# Substitutions in a nanobody designed against polcalcin Che a 3

Target, polcalcin Che a 3: MAAEDTPQDIADRERIFKRFDTNGDGKISSSELGDALKTLGSVTPDEVRRMMAEIDTDGDGFISFDEFTDFARANRGLVKDVSKIF

Starting nanobody (VHH): QVQLVESGGGLVQAGGSLRLSCAASGRTSGVYMMGWFRRAPGKEREFVATIILRWNLKFYTDSVKGRFTISRDHAKNTVSLQMNSLRPEDTAVYYCAAFAAVYVNGYGVSEEYWGQGTRVTVSA

In silico complex, binder last:
């Protein structure tokens, strides 16, 4: 049985997603991802492209909340630990 | 088991620079994030900088942006923190941390590993 999301898991996921969805349209473009990551640290265009490729599973150039949720469930440790610094 | 050894701490005057290093050894294959945290006397430990190894993605707390740079030497399994333009408020014990994935019955959980810390003192 796959692990179930706790209320905290869902809240953290929403908080992280909203940090990157800067125009509030419910999805994250490559440019929004890059801009948000530059405010948190340093990132190159190649690094943004690699992240997009892993999370944007339908390849439409945007990360939907559903795609982020799927990524977060597959990478619970990473997302949990990243949430500690947001 | 992951072992972390910090080095590079010391006493420096305000405006100066130090470079901290953290060498990781042991079962490092599951480590996905490493970083630096610090604890000033009488305060709680706070986040300073992290690097997500898969993407080389770097995060910094606001007070150190533009002054501190986290970097990785992949060949030496080492993470470093270059600290420039140091201020007295940067005085703290700096801890290296590593975060690794462990799977228990199909559930992914994180294990945290910490070094012993290295003292940084910035005099006015």
């Amino acid at each position: 049985m796959a692990a179930e999301d706790t209320p905290q898991d869902i809240a953290d996921r929403e908080r992280i997603f909203k940090r990157f969805d800067t125009n509030g349209d419910g999805k994250i473009s490559s440019s929004e991802l890059g801009d948000a990551l530059k405010t948190l640290g340093s990132v190159t265009p190649d690094e943004v492209r690699r992240m997009m490729a892993e999370i944007d599973t339908d390849g439409d150039g945007f990360i939907s909340f559903d795609e982020f949720t799927d990524f977060a469930r597959a990478n619970r440790g990473l997302v949990k630990d990243v949430s500690k610094i947001f | 088991q992951v072992q972390l050894v910090e080095s590079g701490g010391g006493l420096v005057q305000a405006g100066g620079s130090l470079r901290l290093s953290c060498a990781a050894s042991g079962r490092t294959s599951g480590v996905y994030m490493m970083g630096w945290f610090r604890r000033a006397p009488g305060k709680e430990r706070e986040f300073v900088a992290t690097i997500i190894l898969r993407w080389n993605l770097k995060f910094y707390t606001d007070s150190v942006k533009g002054r501190f740079t986290i970097s990785r030497d992949h060949a030496k399994n080492t993470v470093s923190l270059q600290m420039n333009s140091l201020r007295p408020e940067d005085t703290a014990v700096y801890y290296c941390a590593a975060f690794a994935a462990v799977y228990v019955n199909g559930y992914g959980v994180s294990e945290e590993y910490w070094g012993q810390g290295t003292r940084v003192t910035v005099s006015a």

The site was largely helical. The nanobody's CDR2 loop lay against a hydrophobic surface formed by target Leu37, Val43, Met51, Phe71 and Leu78, with Glu47 and Glu54 alongside. CDR1 and CDR3 met the target around Asp81, an acidic residue flanked on its helix by Lys80 and Lys84. Residues are numbered sequentially along each chain, without an antibody numbering scheme.

All structures and binding outcomes here were predicted by computation, and none came from an assay. Each variant was compared with the working design, meaning the best sequence up to that point.

## 1. Serine 110 to asparagine

By the model's reckoning, changing serine 110 to asparagine in CDR3 gave about as good a binder as the starting design. Serine had hydrogen-bonded to target Asp81, whereas asparagine only grazed target Gly77 and Lys80. That bond therefore seemed dispensable here, although Ser110 was retained.

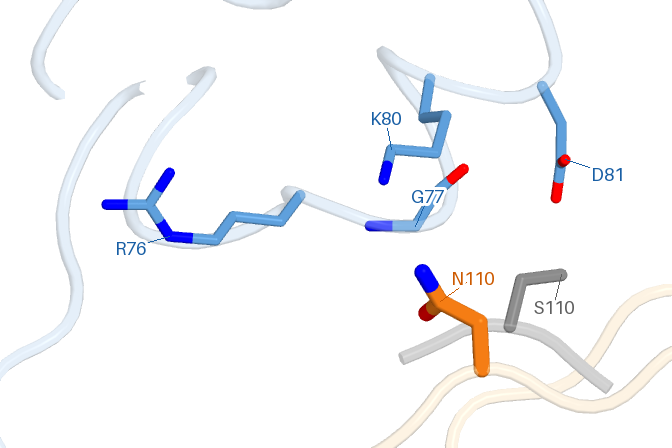
Serine 110 to asparagine, with the old side chain in gray, the new one in orange, and target Arg76, Gly77, Lys80 and Asp81 in blue. The close-ups each come from a single predicted structure, whose polar contacts are dashed; a bond that most other predictions lack is treated as absent in the text.

## 2. Methionine 33 to arginine

For methionine 33 to arginine in CDR1, predicted binding was weaker than that of the working design. Methionine had rested against target Asp81. Arginine might in principle pair with that carboxylate, but the variant could not be placed reliably, leaving the cause unresolved.

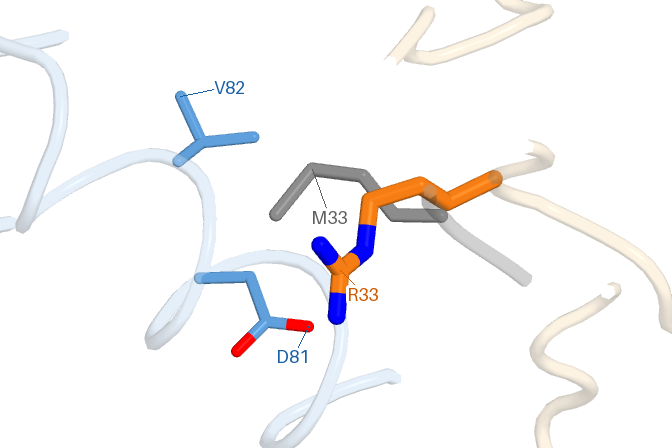
Methionine 33 to arginine beside target Asp81 and Val82.

## 3. Tyrosine 32 to histidine

Against this target, the tyrosine 32 to histidine variant was modelled as a better binder and became the working design. Both CDR1 side chains lay against target Gly77 and Leu78 and hydrogen-bonded to Asp81. Histidine gave up a hydrogen bond to the Gly77 backbone but added packing against Asp81, while binder Ile52 shifted from target Leu78 to Val82. The smaller ring may have fitted this helix more comfortably.

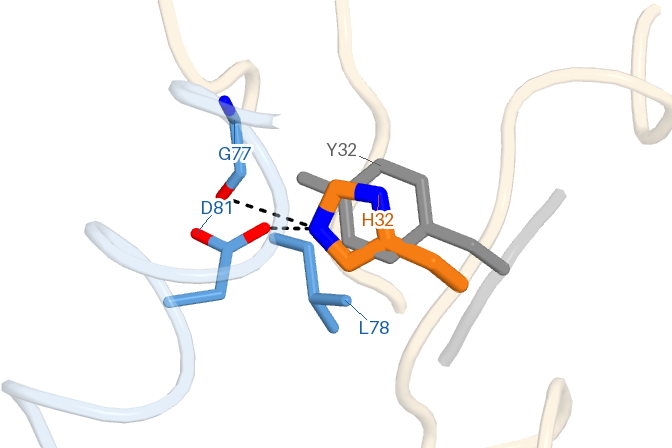
Tyrosine 32 to histidine with target Gly77, Leu78 and Asp81.

## 4. Serine 110 to lysine

Changing serine 110 to lysine was predicted to disfavor complex formation. In the working design, serine now touched target Lys80 and hydrogen-bonded to Asp81 and Lys84. Lysine formed a salt bridge with Asp81 but brought its positive charge close to Lys84. Repulsion or added bulk probably outweighed the new pairing.

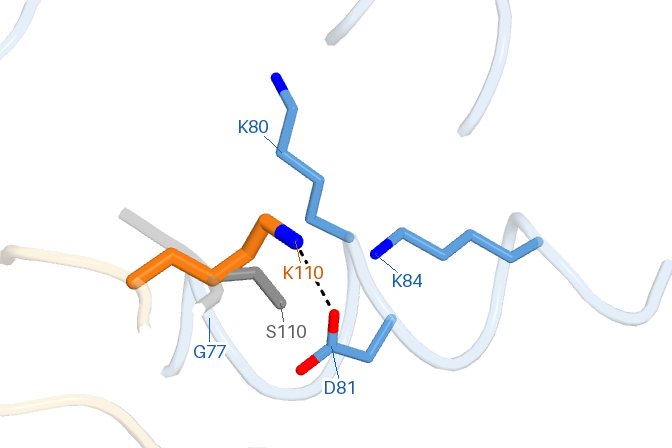
Serine 110 to lysine among target Gly77, Lys80, Asp81 and Lys84.

## 5. Glutamate 112 to aspartate

The model rated the glutamate 112 to aspartate variant about level with the working design. The shorter CDR3 side chain lost the salt bridge to target Lys84 and found no lasting partner, suggesting that the bridge contributed little overall. Glu112 stayed.

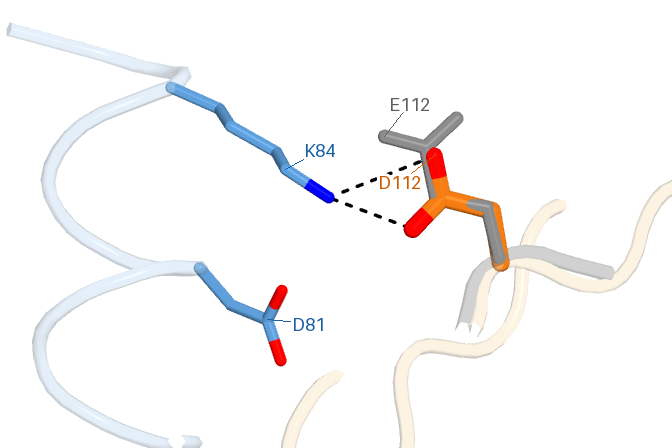
Glutamate 112 to aspartate with target Asp81 and Lys84.

## 6. Isoleucine 52 to aspartate

With isoleucine 52 changed to aspartate in CDR2, computed binding was far weaker than that of the working design. Isoleucine had packed against target Val82, and no dependable arrangement emerged for the variant. The cost of burying a carboxylate against a nonpolar surface was a plausible cause.

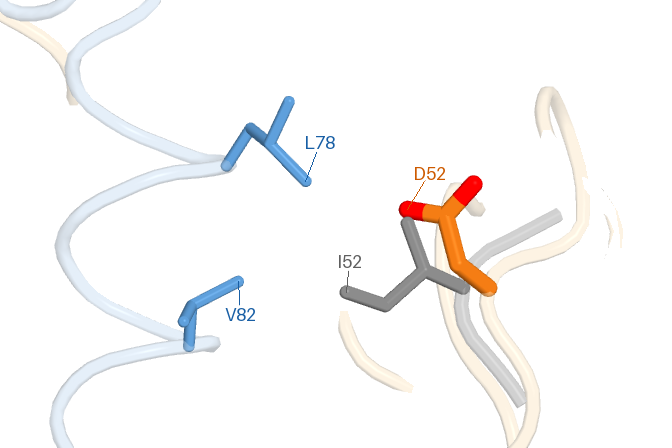
Isoleucine 52 to aspartate, with the variant superimposed on the earlier design's pose beside target Leu78 and Val82.

## 7. Phenylalanine 99 to lysine

The phenylalanine 99 to lysine variant was predicted to bind the target less well than the working design. The CDR3 ring had lain against target Asp81 and Lys84. Lysine made a salt bridge with Asp81 but sat near the like charge of Lys84, which lost its own bridge to binder Glu112. Binder Phe47 also parted from target Ile85. As at position 110, a positive charge near Asp81 appeared to cost more than it returned.

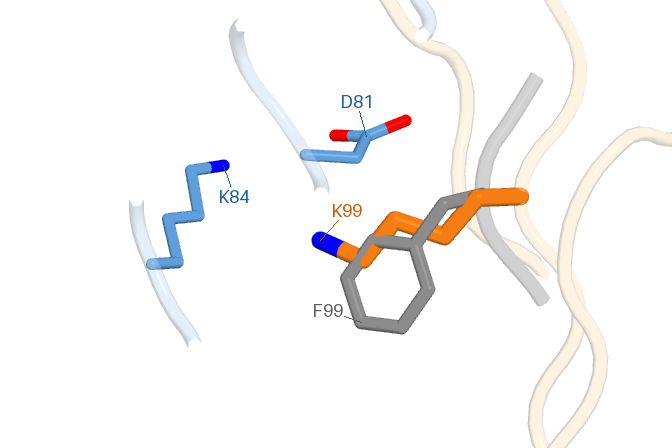
Phenylalanine 99 to lysine beside target Asp81 and Lys84.

## 8. Tryptophan 55 to valine

Changing tryptophan 55 to valine in CDR2 was expected to disfavor complex formation strongly. The indole had packed against target Arg50, Met51, Glu54, Phe71 and Leu78, and the residue had hydrogen-bonded to Glu54. The variant yielded no trustworthy structure, but valine was presumably too small to span this surface, and its side chain cannot form hydrogen bonds.

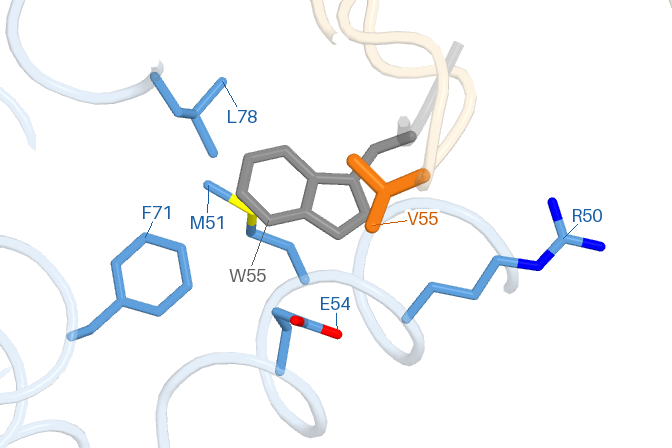
Tryptophan 55 to valine with target Arg50, Met51, Glu54, Phe71 and Leu78.

## 9. Valine 109 to threonine

By the model's reckoning, the valine 109 to threonine variant was a stronger binder, and it became the working design. Valine at this CDR3 position had made no persistent contact, whereas threonine hydrogen-bonded to target Lys80. Because the two side chains have nearly the same shape, the hydroxyl was the likely source of the gain.

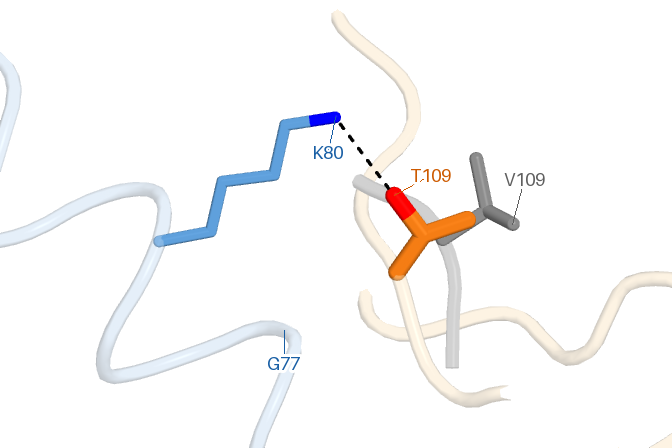
Valine 109 to threonine near target Gly77 and Lys80.

## 10. Glycine 30 to asparagine and histidine 32 to tyrosine

When glycine 30 to asparagine was combined with histidine 32 to tyrosine in CDR1, predicted binding was weaker than that of the working design. Position 30 did not engage the target in either form. Tyrosine regained its hydrogen bond to the target Gly77 backbone, but binder Lys58 lost its backbone bond with target Ser42, and binder Thr109 lost its bond to target Lys80. The result agreed with the preference for histidine in variant 3, although an effect of Asn30 could not be excluded.

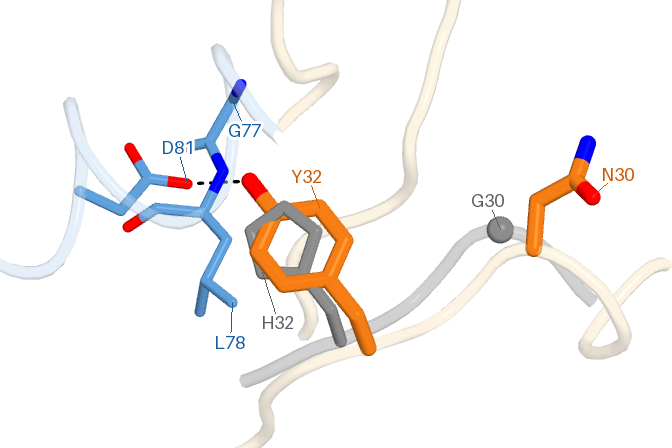
Histidine 32 to tyrosine and glycine 30 to asparagine, with target Gly77, Leu78 and Asp81.

## 11. Leucine 57 to methionine

Against the target, the leucine 57 to methionine variant was modelled as about equal to the working design, which kept Leu57. Methionine preserved this CDR2 position's packing against target Leu37, Val43 and Met51 and also reached Glu47. Losses elsewhere, including the hydrogen bond from binder Asn56 to target Glu47, may have offset the added contact.

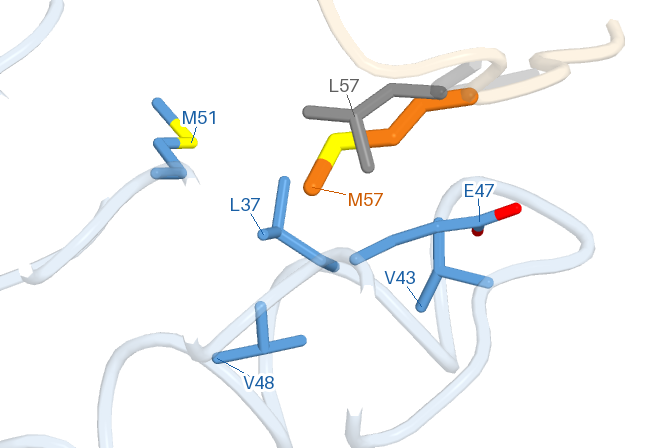
Leucine 57 to methionine among target Leu37, Val43, Glu47, Val48 and Met51.

## 12. Tryptophan 55 to aspartate

Changing tryptophan 55 to aspartate was predicted to disfavor complex formation severely. No reliable bound structure was obtained. As with valine, removal of the broad indole was the likely cause, and a negative charge near target Glu54 may have added to the cost.

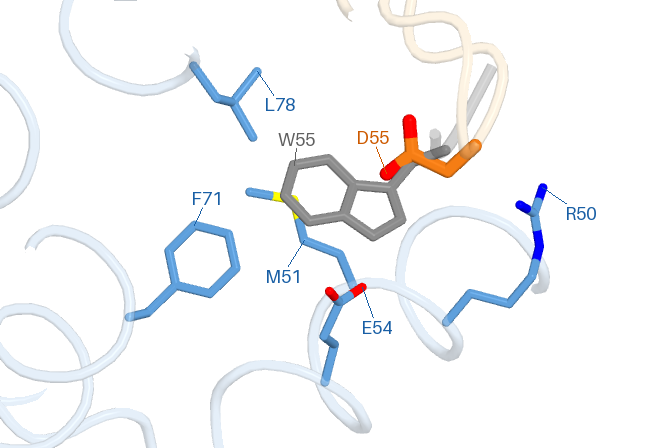
Tryptophan 55 to aspartate, with the variant superimposed on the earlier design's pose beside target Arg50, Met51, Glu54, Phe71 and Leu78.

## 13. Tyrosine 103 to phenylalanine

In the model's estimate, the tyrosine 103 to phenylalanine variant bound about as well as the working design, which was left unchanged. Tyrosine had only brushed target Ala74, and phenylalanine had no consistent contact. The hydroxyl at this peripheral CDR3 position seemed to matter little.

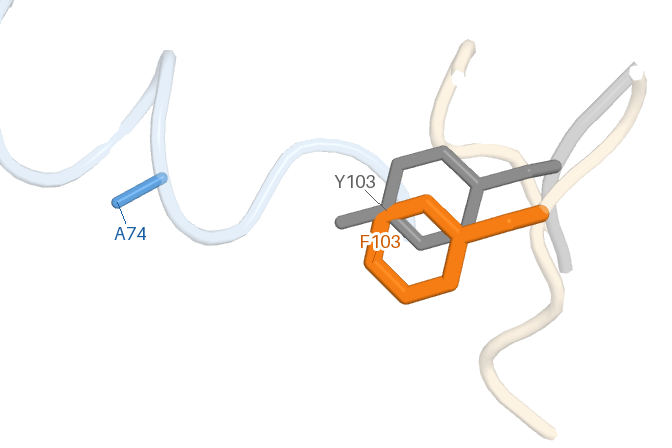
Tyrosine 103 to phenylalanine with target Ala74.

## 14. Serine 110 to histidine

For serine 110 to histidine, computed binding was weaker than that of the working design. Histidine kept a hydrogen bond to target Asp81 but leaned on Lys80 in place of Gly77. Binder Thr109 lost its bond to Lys80, and binder Tyr107 exchanged contacts with target Asp9 and Arg76 for packing against Met1. The bulkier side chain may have displaced its neighbors in the loop.

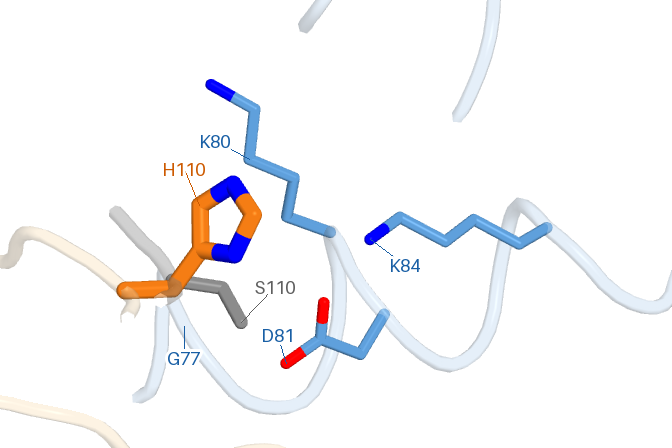
Serine 110 to histidine among target Gly77, Lys80, Asp81 and Lys84.

## 15. Glycine 108 to glutamine

The glycine 108 to glutamine variant was predicted to be a better binder of the target and became the working design. Glycine had made only glancing contact with target Arg76 and Gly77. Glutamine hydrogen-bonded to the backbone of target Ala74 and Gly77 and packed against Asn75, which probably anchored this part of CDR3.

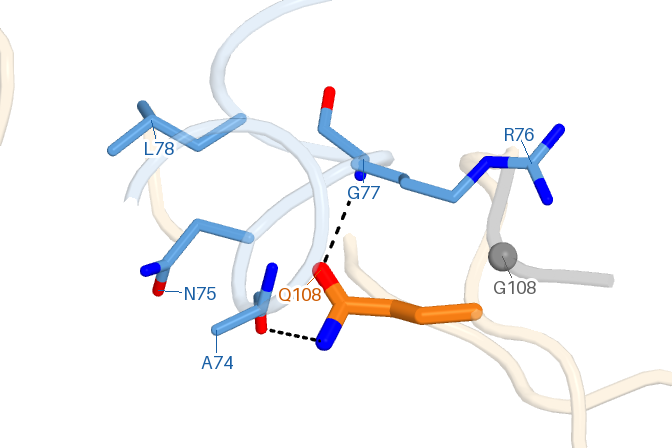
Glycine 108 to glutamine with target Ala74, Asn75, Arg76, Gly77 and Leu78.

## 16. Glutamine 108 to tryptophan

Changing glutamine 108 to tryptophan was expected to disfavor complex formation greatly. Tryptophan lay against target Arg76 and Gly77 without glutamine's bonds to the target backbone. Binder Thr109 also lost its bond to target Lys80, and binder Ser110 its packing against Gly77. Despite some new packing elsewhere, the large ring seemed poorly suited to this polar spot.

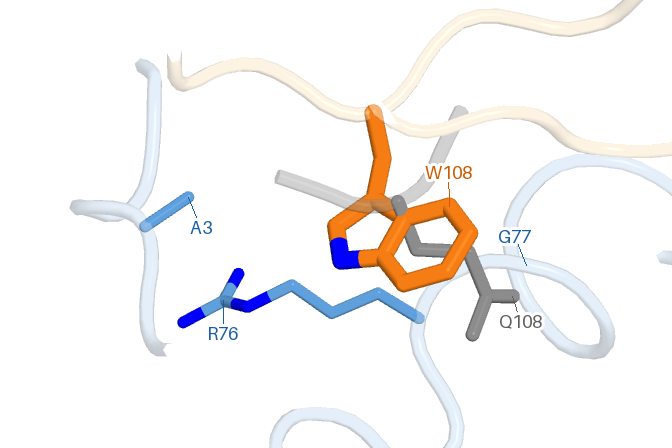
Glutamine 108 to tryptophan, with the old binder superimposed on the new pose beside target Ala3, Arg76 and Gly77.

## 17. Leucine 57 to valine and glutamine 108 to glutamate

By the model's reckoning, leucine 57 to valine together with glutamine 108 to glutamate gave a stronger binder, and both substitutions entered the working design. Valine kept contact with target Leu37 and Met51 but no longer reached Val43. Glutamate packed against target Asn75, Arg76 and Gly77, retaining the bond to the Gly77 backbone but not the one to Ala74. Elsewhere, the backbone of binder Trp55 gained a hydrogen bond to target Arg50, and binder Lys65 gained one to the target Lys38 backbone. A negative charge may have suited the surroundings of Arg76, but no salt bridge was seen, and neither substitution was tested alone.

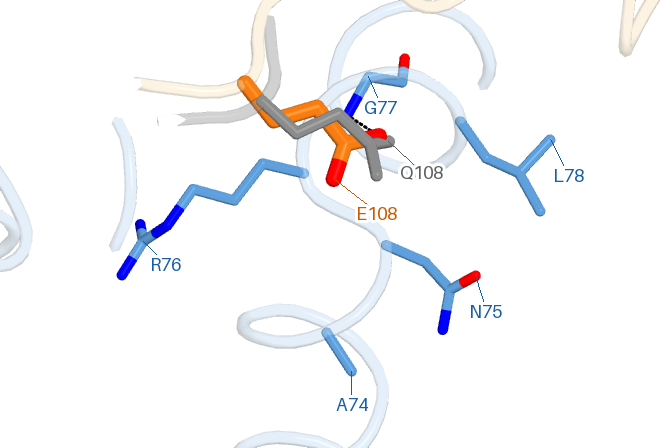
Glutamine 108 to glutamate with target Ala74, Asn75, Arg76, Gly77 and Leu78.

## 18. Asparagine 105 to glycine

With asparagine 105 changed to glycine in CDR3, predicted binding was on par with that of the working design, and Asn105 stayed. Asparagine had scarcely reached target Met1 and glycine made no stable contact, so there was apparently little to lose.

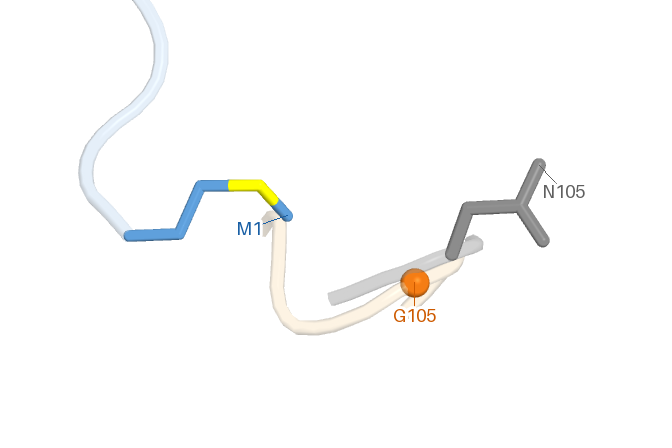
Asparagine 105 to glycine with target Met1.

## The final design and what the predictions favored

The best design overall was variant 17: QVQLVESGGGLVQAGGSLRLSCAASGRTSGVHMMGWFRRAPGKEREFVATIILRWNVKFYTDSVKGRFTISRDHAKNTVSLQMNSLRPEDTAVYYCAAFAAVYVNGYETSEEYWGQGTRVTVSA

It differed from the start by tyrosine 32 to histidine, leucine 57 to valine, glycine 108 to glutamate and valine 109 to threonine. It was predicted to bind far better than the starting nanobody, and its interface was modelled with confidence.

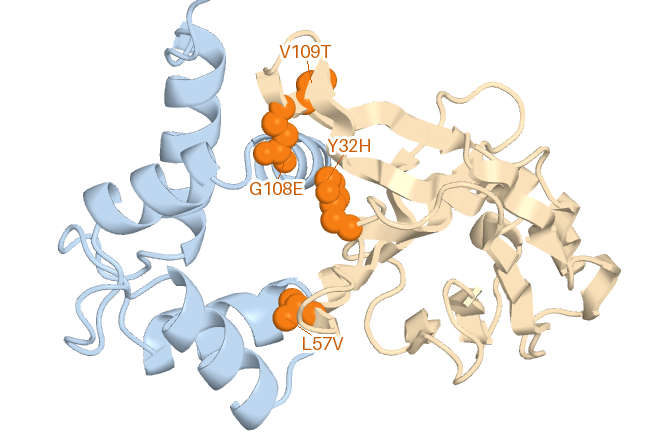
The whole final complex, with the target in pale blue, the binder in pale orange and the side chains that differ from the start as orange spheres.

On the target's hydrophobic surface, the predictions favored a large aromatic residue at binder position 55 and a nonpolar one at 52, while position 57 accommodated leucine, methionine or valine. Binder Phe47 and Phe59 extended the nonpolar contact and Arg54 paired with target Glu54, although these positions were never varied.

Around target Ala74 to Lys84, the predictions favored polar side chains of modest size that could form hydrogen bonds: histidine at binder position 32, glutamine or glutamate at 108, threonine at 109 and serine or asparagine at 110. Binder Met33 and Phe99 were best left packed against target Asp81, and the substitutions tried at 103, 105 and 112 made little difference.

The predictions argued against shrinking binder Trp55, placing aspartate at 52 or 55, and crowding CDR3 with tryptophan at 108 or histidine at 110. They also disfavored positive charges at binder positions 33, 99 and 110, possibly because a cation approaching target Asp81 also comes near the lysines beside it.